Designing a minibinder against a SufE family protein

The target is a SufE family protein from unclassified Opitutaceae: MTVRDLQHQLIEDYGFIENRQERLGAIVDAARTQPTFSEDERNETHLVPGCTSRVWLIGEYTEGVCRFRSDCDSPMVRGLVALLCKSYDGVAPADAASTASAVLEELGVTRDLSPTRQNGLAAVRQRIAALARGWM

The starting design is a minibinder of 75 residues: MRRRRFKESFRRKYEIVLRIMERVLKRLRRRGPESSRALDEAFDKFEDAFFLNPPPDEEEFQALFDEFMEAAKKQ

Predicted starting complex, target first:
Amino acid sequence: MTVRDLQHQLIEDYGFIENRQERLGAIVDAARTQPTFSEDERNETHLVPGCTSRVWLIGEYTEGVCRFRSDCDSPMVRGLVALLCKSYDGVAPADAASTASAVLEELGVTRDLSPTRQNGLAAVRQRIAALARGWM
Amino acid sequence: MRRRRFKESFRRKYEIVLRIMERVLKRLRRRGPESSRALDEAFDKFEDAFFLNPPPDEEEFQALFDEFMEAAKKQ
């Protein structure tokens, strides 16, 4: 799977919900069902620099593919970061490093965010790319 | 009963409020490239409260909205 393939699937999965706030609600609800990080996983090593909200990100590389998991106490941020991470989950490191997922922009969920939250999402993208470059 | 109607009525009321706050934030951002930290924090607190399950009560929402409006006046 490529980042392009994953974002396309995600855009289609959520694109049936035409109302933007209902679409955001679905994104947040999906993240609510995912396991939260343990206290051991919520550490300084996993913390994403440059985020005002505390965002933890764990990247793993096994058998040629990346896997990304995340957590955050803000339900809105947790939902958006989880969706972004799904765009990169199971892809080759070169793809994760070089291809920016448009999933959040295409679903219309970023244009109404505060500048603080927009900057936090950019920081998460930069961290994903940095982790992926380390596995190339 | 109260939980069922409260949740639906609550979503409609505060969805409208959230949209108004989003427009105010966008307008203030167009005046200059930076929002104040206080404005961003107030908006983000209201937005997170909207997505909590269960949501906070109406008095708490009003306080969060008032905090946003106070921050917006200082821009």
């Amino acid at each position: 799977m490529t980042v392009r393939d994953l974002q396309h699937q995600l855009i289609e999965d959520y694109g049936f919900i035409e109302n933007r706030q209902e679409r955001l609600g679905a994104i947040v609800d999906a993240a609510r069902t995912q396991p939260t990080f343990s206290e051991d996983e919520r550490n300084e090593t996993h913390l994403v620099p440059g985020c005002t909200s505390r965002v933890w990100l764990i990247g793993e590389y096994t058998e040629g593919v990346c896997r990304f998991r995340s957590d955050c106490d803000s339900p809105m941020v947790r939902g958006l970061v989880a969706l972004l991470c799904k765009s990169y989950d199971g892809v080759a490191p070169a793809d994760a490093a070089s291809t920016a997922s448009a999933v959040l922009e295409e679903l219309g969920v970023t244009r109404d965010l505060s500048p603080t939250r927009q900057n936090g999402l950019a920081a998460v993208r930069q961290r994903i790319a940095a982790l992926a470059r380390g596995w190339m | 009963m109260r939980r069922r109607r409260f949740k639906e009525s609550f979503r409609r009321k505060y969805e409208i409020v959230l949209r108004i706050m989003e427009r105010v934030l966008k307008r203030l951002r167009r005046r200059g490239p930076e929002s104040s930290r206080a404005l961003d924090e107030a908006f983000d607190k209201f937005e997170d409260a909207f997505f909590l399950n269960p949501p906070p009560d109406e008095e708490e929402f009003q306080a969060l909205f008032d905090e946003f409006m106070e921050a917006a006046k200082k821009q």

Every structure and binding outcome here is a prediction from modeled complexes of target and binder, and none is a measurement.

1. What does D40Y/F43Q do in the binder's second helix? The mutant ranks better and becomes the working design. Asp40 hydrogen-bonded to the target's Thr116, whereas Tyr40 lies against Ser114 and Pro115. Phe43 only grazed the target, but Gln43 hydrogen-bonds to the backbone of its Asp112. A ring against proline and an amide against exposed backbone may outweigh some contacts lost from the first helix, though neither replacement can be credited alone.

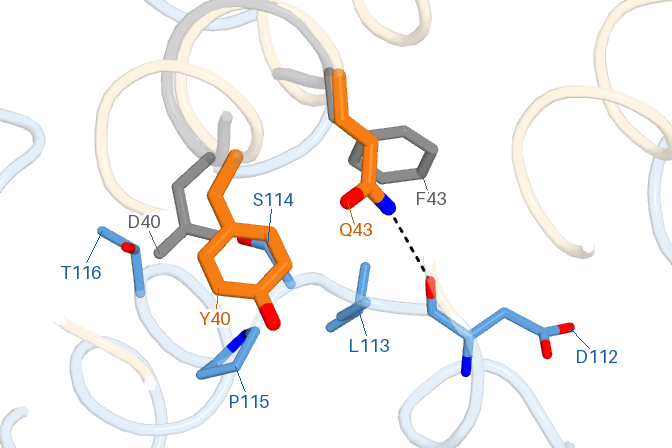
D40Y/F43Q beside target residues Asp112 to Thr116, with old side chains gray, new ones orange and the target's residues blue. Each close-up shows one of several predicted models, with close polar atoms joined by dashes; the text goes by what most predictions agree on, which may be fewer bonds.

2. How does F51W, a larger ring in the second helix, fare? Predicted affinity falls sharply, and Phe51 stays. Phenylalanine covers a nonpolar target patch of Leu24, Gly25, Val28, Pro75 and Met76, while the mutant has no reliable placement on the target. Tryptophan is also suited to nonpolar surfaces, so the contacts do not explain the loss.

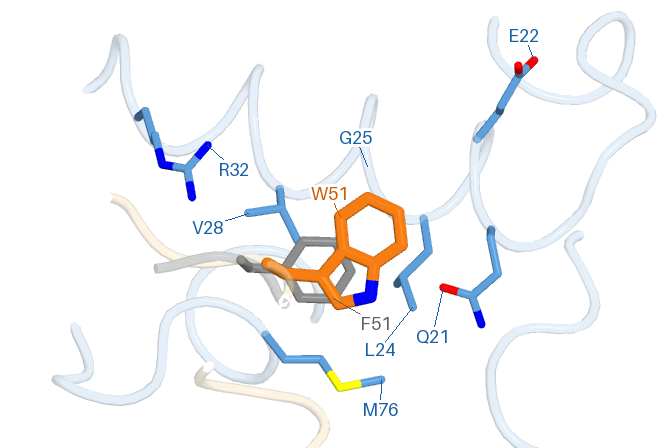
F51W laid onto the earlier pose, near the target's Leu24, Gly25, Val28 and Met76.

3. What follows from R2K/D48S? The mutant ranks far worse, with no dependable pose, and is dropped. The binder's Arg2 had no stable contact, but its Asp48, in the second helix, hydrogen-bonded to the target's Ser74 and Met76 backbone and formed a salt bridge with Arg117. Serine is shorter and uncharged, making D48S the likelier cause.

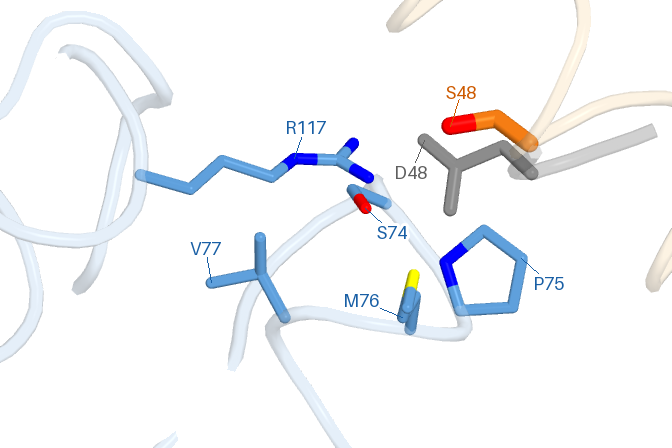
D48S laid onto the earlier pose, near the target's Ser74, Pro75, Met76 and Arg117.

4. And D48E, which keeps the charge? It is expected to reduce affinity greatly, so Asp48 stays. The mutant cannot be placed with confidence, although glutamate is just one methylene longer. The carboxylate probably has to sit at a particular distance from the helix to meet the target's Ser74 and Arg117 together.

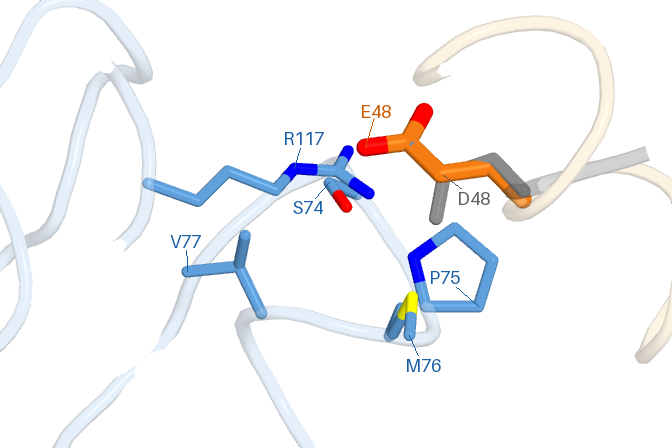
D48E laid onto the earlier pose, with the target's Ser74 to Val77 and Arg117.

5. What about F50V/L52I, on either side of the binder's Phe51? Predicted affinity drops steeply, no trustworthy pose emerges, and both replacements are discarded. Phe50 had no lasting target contact, and Leu52, in the loop after the helix, only brushed the target's Pro75. These contacts explain little, though beta-branched side chains might disturb the helix end that presents Phe51.

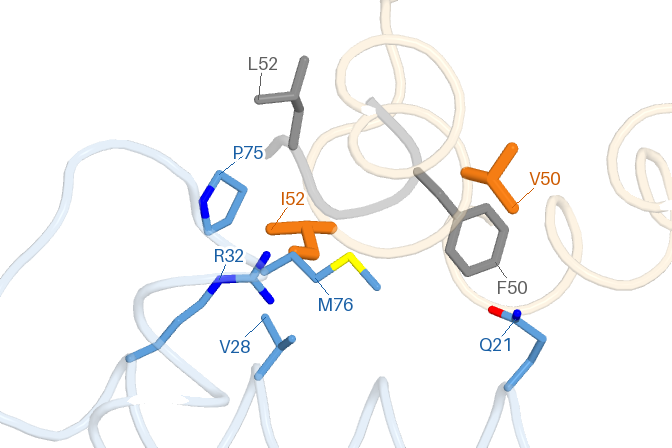
F50V/L52I laid onto the earlier pose, near the target's Val28, Arg32, Pro75 and Met76.

6. Where does L52E, an acid in that loop, lead? It is expected to enhance affinity and joins the working design. Glu52 rests against the target's Pro75 more fully than leucine did. Elsewhere, salt bridges appear from the binder's Arg11 to Asp29 and from its Glu47 to Arg117, although Asp48 loses its bond to the Met76 backbone and Lys7 nears the target's like-charged Arg32. The gain may come from a small resettling of the whole interface.

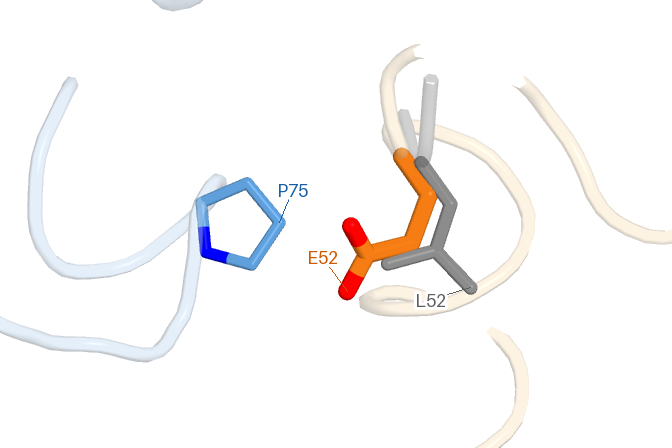
L52E beside the target's Pro75.

7. What is the effect of R4W/E52R? The mutant ranks much worse and is set aside, its position on the target uncertain. The binder's Arg4 made no consistent contact, while Glu52 lay against the target's Pro75. Reversing the charge at 52 could be unfavorable on a face bearing the target's Arg32 and Arg117, but the new tryptophan may also be responsible.

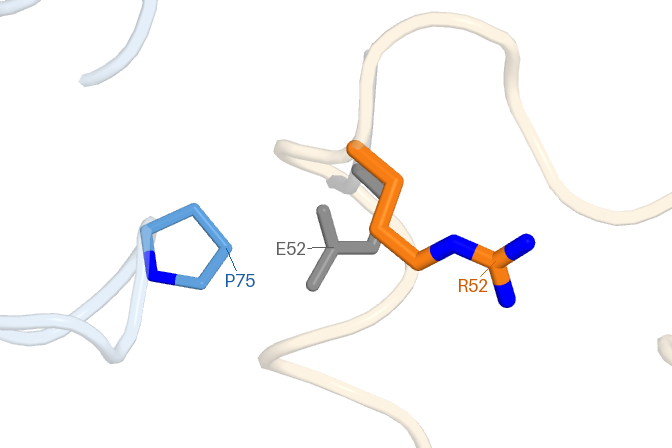
E52R laid onto the earlier pose, beside the target's Pro75.

8. How does D48E behave with a first-helix partner, in R19Q/D48E? Predicted affinity again falls a long way, without a credible pose, and the working design stands. The binder's Arg19 only skimmed the target's Asn19 and Gln21. Since D48E did this alone, disturbing the link to the target's Ser74 and Arg117 is explanation enough, and little is learned about Gln19.

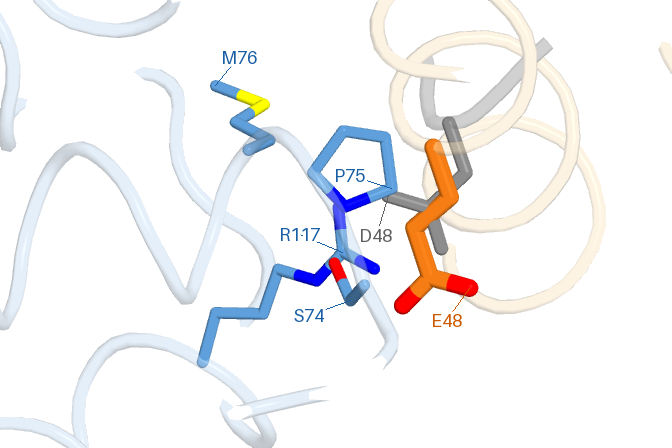
D48E laid onto the earlier pose, among the target's Ser74, Pro75, Met76 and Arg117.

9. What comes of Q43W/D48L, two hydrophobic replacements in the second helix? The mutant ranks far worse and is not kept. It adopts a different pose, in which Trp43 just reaches the target's Arg117 and Leu48 holds no stable contact. Gone are the bonds from Gln43 to the Asp112 backbone and from Asp48 to Ser74 and Arg117, which suggests that these polar links help fix the binder's orientation.

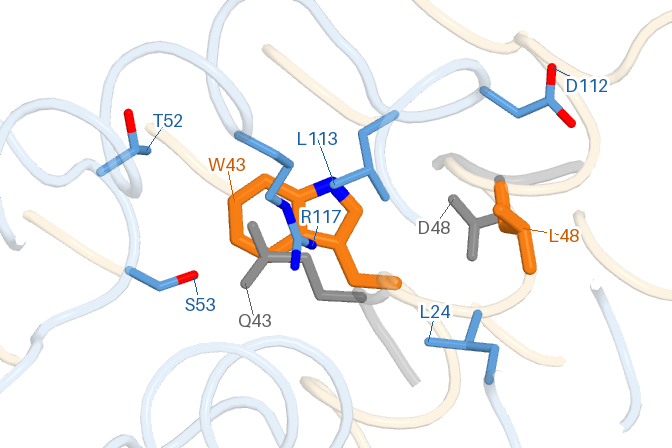
Q43W/D48L with the old binder laid onto the new pose, near the target's Thr52, Ser53, Asp112 and Arg117.

10. What happens with R29G/L39F, one replacement in each helix? A large loss of affinity is predicted, the pose is unresolved, and neither is retained. The binder's Arg29 formed a salt bridge with the target's Asp112, despite lying near Arg111, while Leu39 had no regular target contact. Glycine removes that bridge and tends to loosen helices, but Phe39 might also upset the binder's own packing.

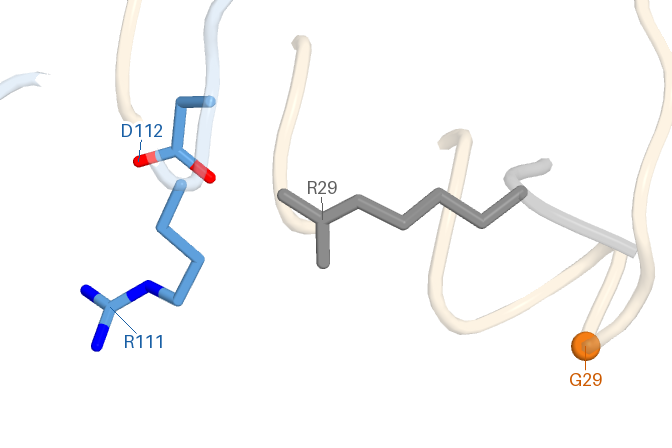
R29G laid onto the earlier pose, near the target's Arg111 and Asp112.

11. What does E47Y change? Predicted affinity stays about level, so the working design keeps Glu47. This second-helix residue lay against the target's Met76 and paired with Arg117. Tyrosine gives up the salt bridge but keeps Met76 and also touches Asp112. The bridge may be dispensable because the binder's Asp44 and Asp48 already serve Arg117.

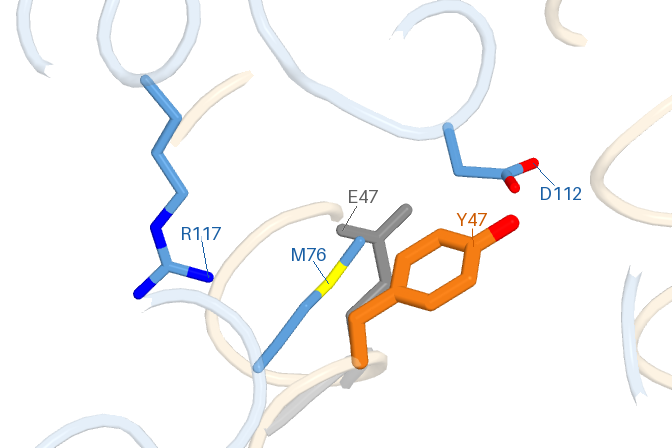
E47Y with the target's Met76, Asp112 and Arg117.

12. And E15S/E47N, which takes an acid from each helix? The mutant ranks about the same and is not adopted. The binder's Glu15 had only glancing contact with the target's Asn19 and Gln21, and Ser15 has none that persists. Asn47 loses the bridge to Arg117 yet still touches Met76. Neither charge appears essential.

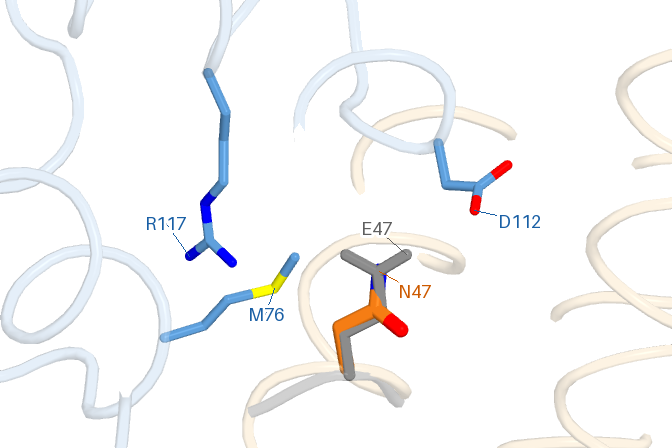
E47N near the target's Met76, Asp112 and Arg117.

13. What does L18Q do in the first helix? Predicted affinity falls heavily, no convincing pose remains, and Leu18 is kept. Leucine sat against the target's Gln21, whose side chain offers methylene groups as well as an amide. A polar replacement may weaken that nonpolar contact, or the packing between the binder's helices.

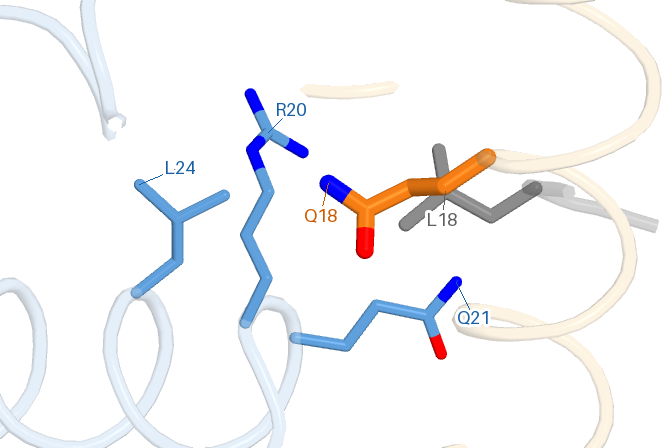
L18Q laid onto the earlier pose, near the target's Arg20, Gln21 and Leu24.

14. How does D44T turn out? It ranks far worse, with no well-defined pose, so Asp44 stays. From the second helix, this aspartate hydrogen-bonded to the target's Ser114 and formed a salt bridge with Arg117. Threonine has a hydroxyl but no charge, and is less comfortable in a helix, so it probably cannot do both jobs.

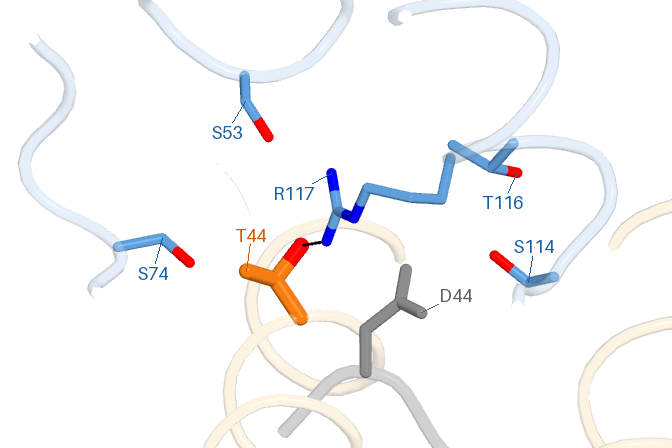
D44T with the target's Ser74, Ser114, Thr116 and Arg117.

15. What about R11I, in the first helix? It is expected to reduce affinity, though less severely, and is left out. Arg11 formed a salt bridge with the target's Asp29, whereas Ile11 finds no lasting partner. The binder's Glu52 also slips from Pro75. The long, positive side chain seems to provide a useful tether.

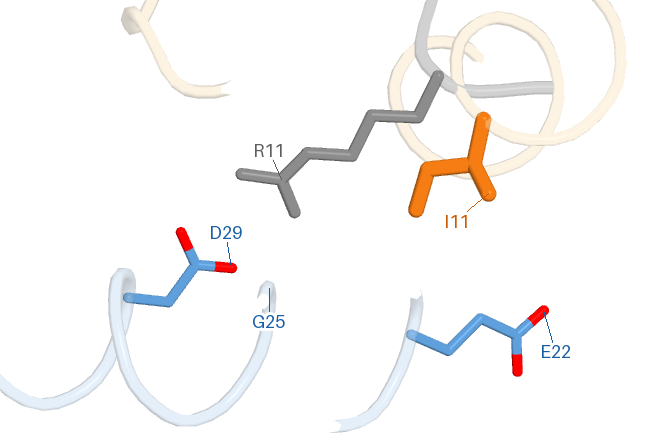
R11I near the target's Glu22, Gly25 and Asp29.

16. What results from E15L, one turn along that helix? Predicted affinity rises, and Leu15 enters the working design. Where glutamate only grazed the target's Asn19 and Gln21, leucine settles against Gln21, alongside the binder's Leu18. Since serine here, paired with E47N, brought no gain, the added nonpolar contact probably matters more than the removed charge. The gain comes despite Glu52 losing contact with the target's Pro75.

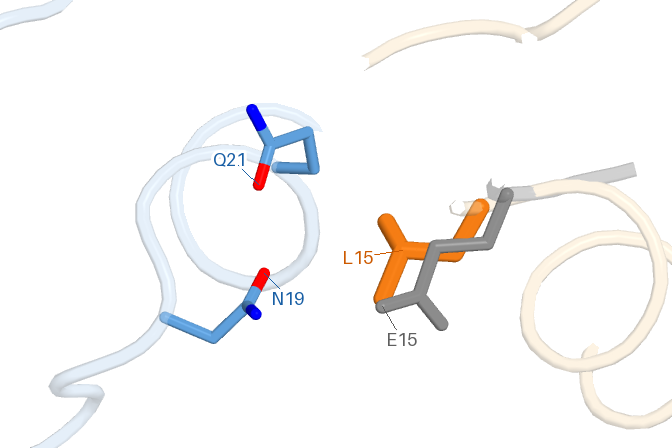
E15L beside the target's Asn19 and Gln21.

17. What does L15A/L25V, shortening two first-helix leucines, bring? The mutant ranks far worse, lacks a reliable pose and is rejected. Leu15 lay against the target's Gln21, while Leu25 scarcely met Asp112. Alanine would give up the Gln21 contact, but serine was tolerated at 15 earlier, so Val25 may be contributing, perhaps by destabilizing the helix.

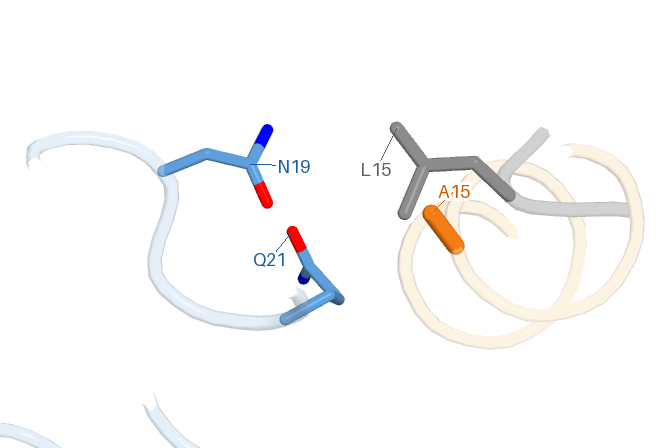
L15A laid onto the earlier pose, near the target's Asn19 and Gln21.

18. How does E47Q/F51W fare in the second helix? Predicted affinity is essentially unchanged, and the working design stays as it is. Gln47 still touches the target's Met76 and trades the Arg117 salt bridge for a hydrogen bond to the Asp112 backbone. Trp51 covers Leu24, Gly25 and Met76 but not Val28. Unlike in the second mutant, the larger ring is accommodated.

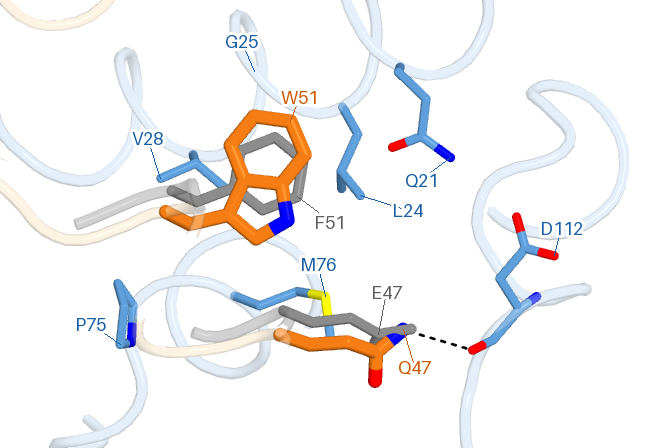
E47Q/F51W with the target's Leu24, Gly25, Val28, Met76 and Asp112.

19. And R5A/F51W, with Glu47 in place? This mutant ranks about level too, and is not carried forward. Neither Arg5 nor Ala5 holds a target contact. Trp51 covers the same patch as phenylalanine, adds the target's Pro75, and hydrogen-bonds through its backbone to Arg32. Tryptophan therefore fits without Gln47, and its earlier loss probably depended on the rest of that design, though its extra contacts here bring no clear gain.

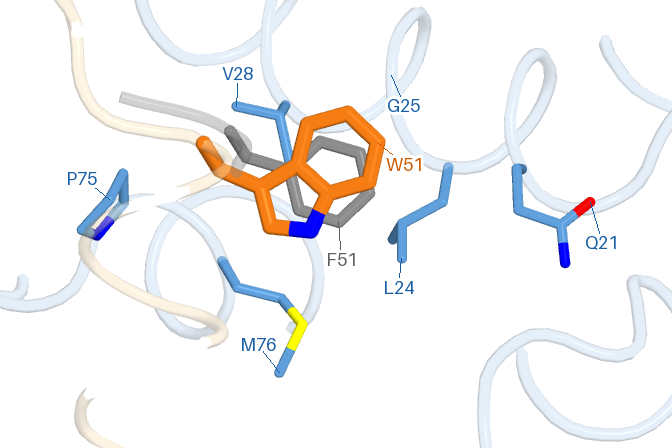
F51W near the target's Leu24, Gly25, Val28, Pro75 and Met76.

The best design overall is the sixteenth mutant, carrying E15L/D40Y/F43Q/L52E. It ranks far better than the start, and its interface is predicted with confidence.

Its sequence is: MRRRRFKESFRRKYLIVLRIMERVLKRLRRRGPESSRALYEAQDKFEDAFFENPPPDEEEFQALFDEFMEAAKKQ

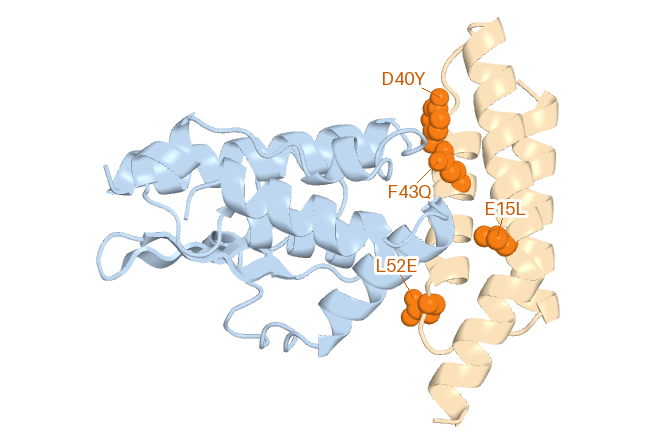
The whole final complex, with the target pale blue, the binder pale orange and the side chains that differ from the start as orange spheres.

Against this target, the predictions favor aspartates at binder positions 44 and 48, both pairing with the target's Arg117 while hydrogen-bonding to Ser114 and Ser74 respectively. They also favor an aromatic ring at 51 over the target's Leu24, Gly25, Val28 and Met76, with phenylalanine the more dependable choice. Tyr40 and Gln43, favored as a pair, engage the target's loop from Asp112 to Pro115.

On the binder's first helix, the models prefer leucines at 15 and 18 against the target's Gln21, and arginine at 11 facing Asp29. Arg29 of the binder, opposite Asp112, looks worth keeping, though it was never changed alone. Glutamate is favored at loop position 52 even without a lasting contact, while position 47 accepts tyrosine, asparagine or glutamine in place of its acid.

The predictions argue against lengthening or neutralizing Asp48, neutralizing Asp44, making position 18 polar, or removing the charge at 11. They also call for care with residues that hardly meet the target, since changing such positions, as in F50V/L52I, can still cost the modeled pose.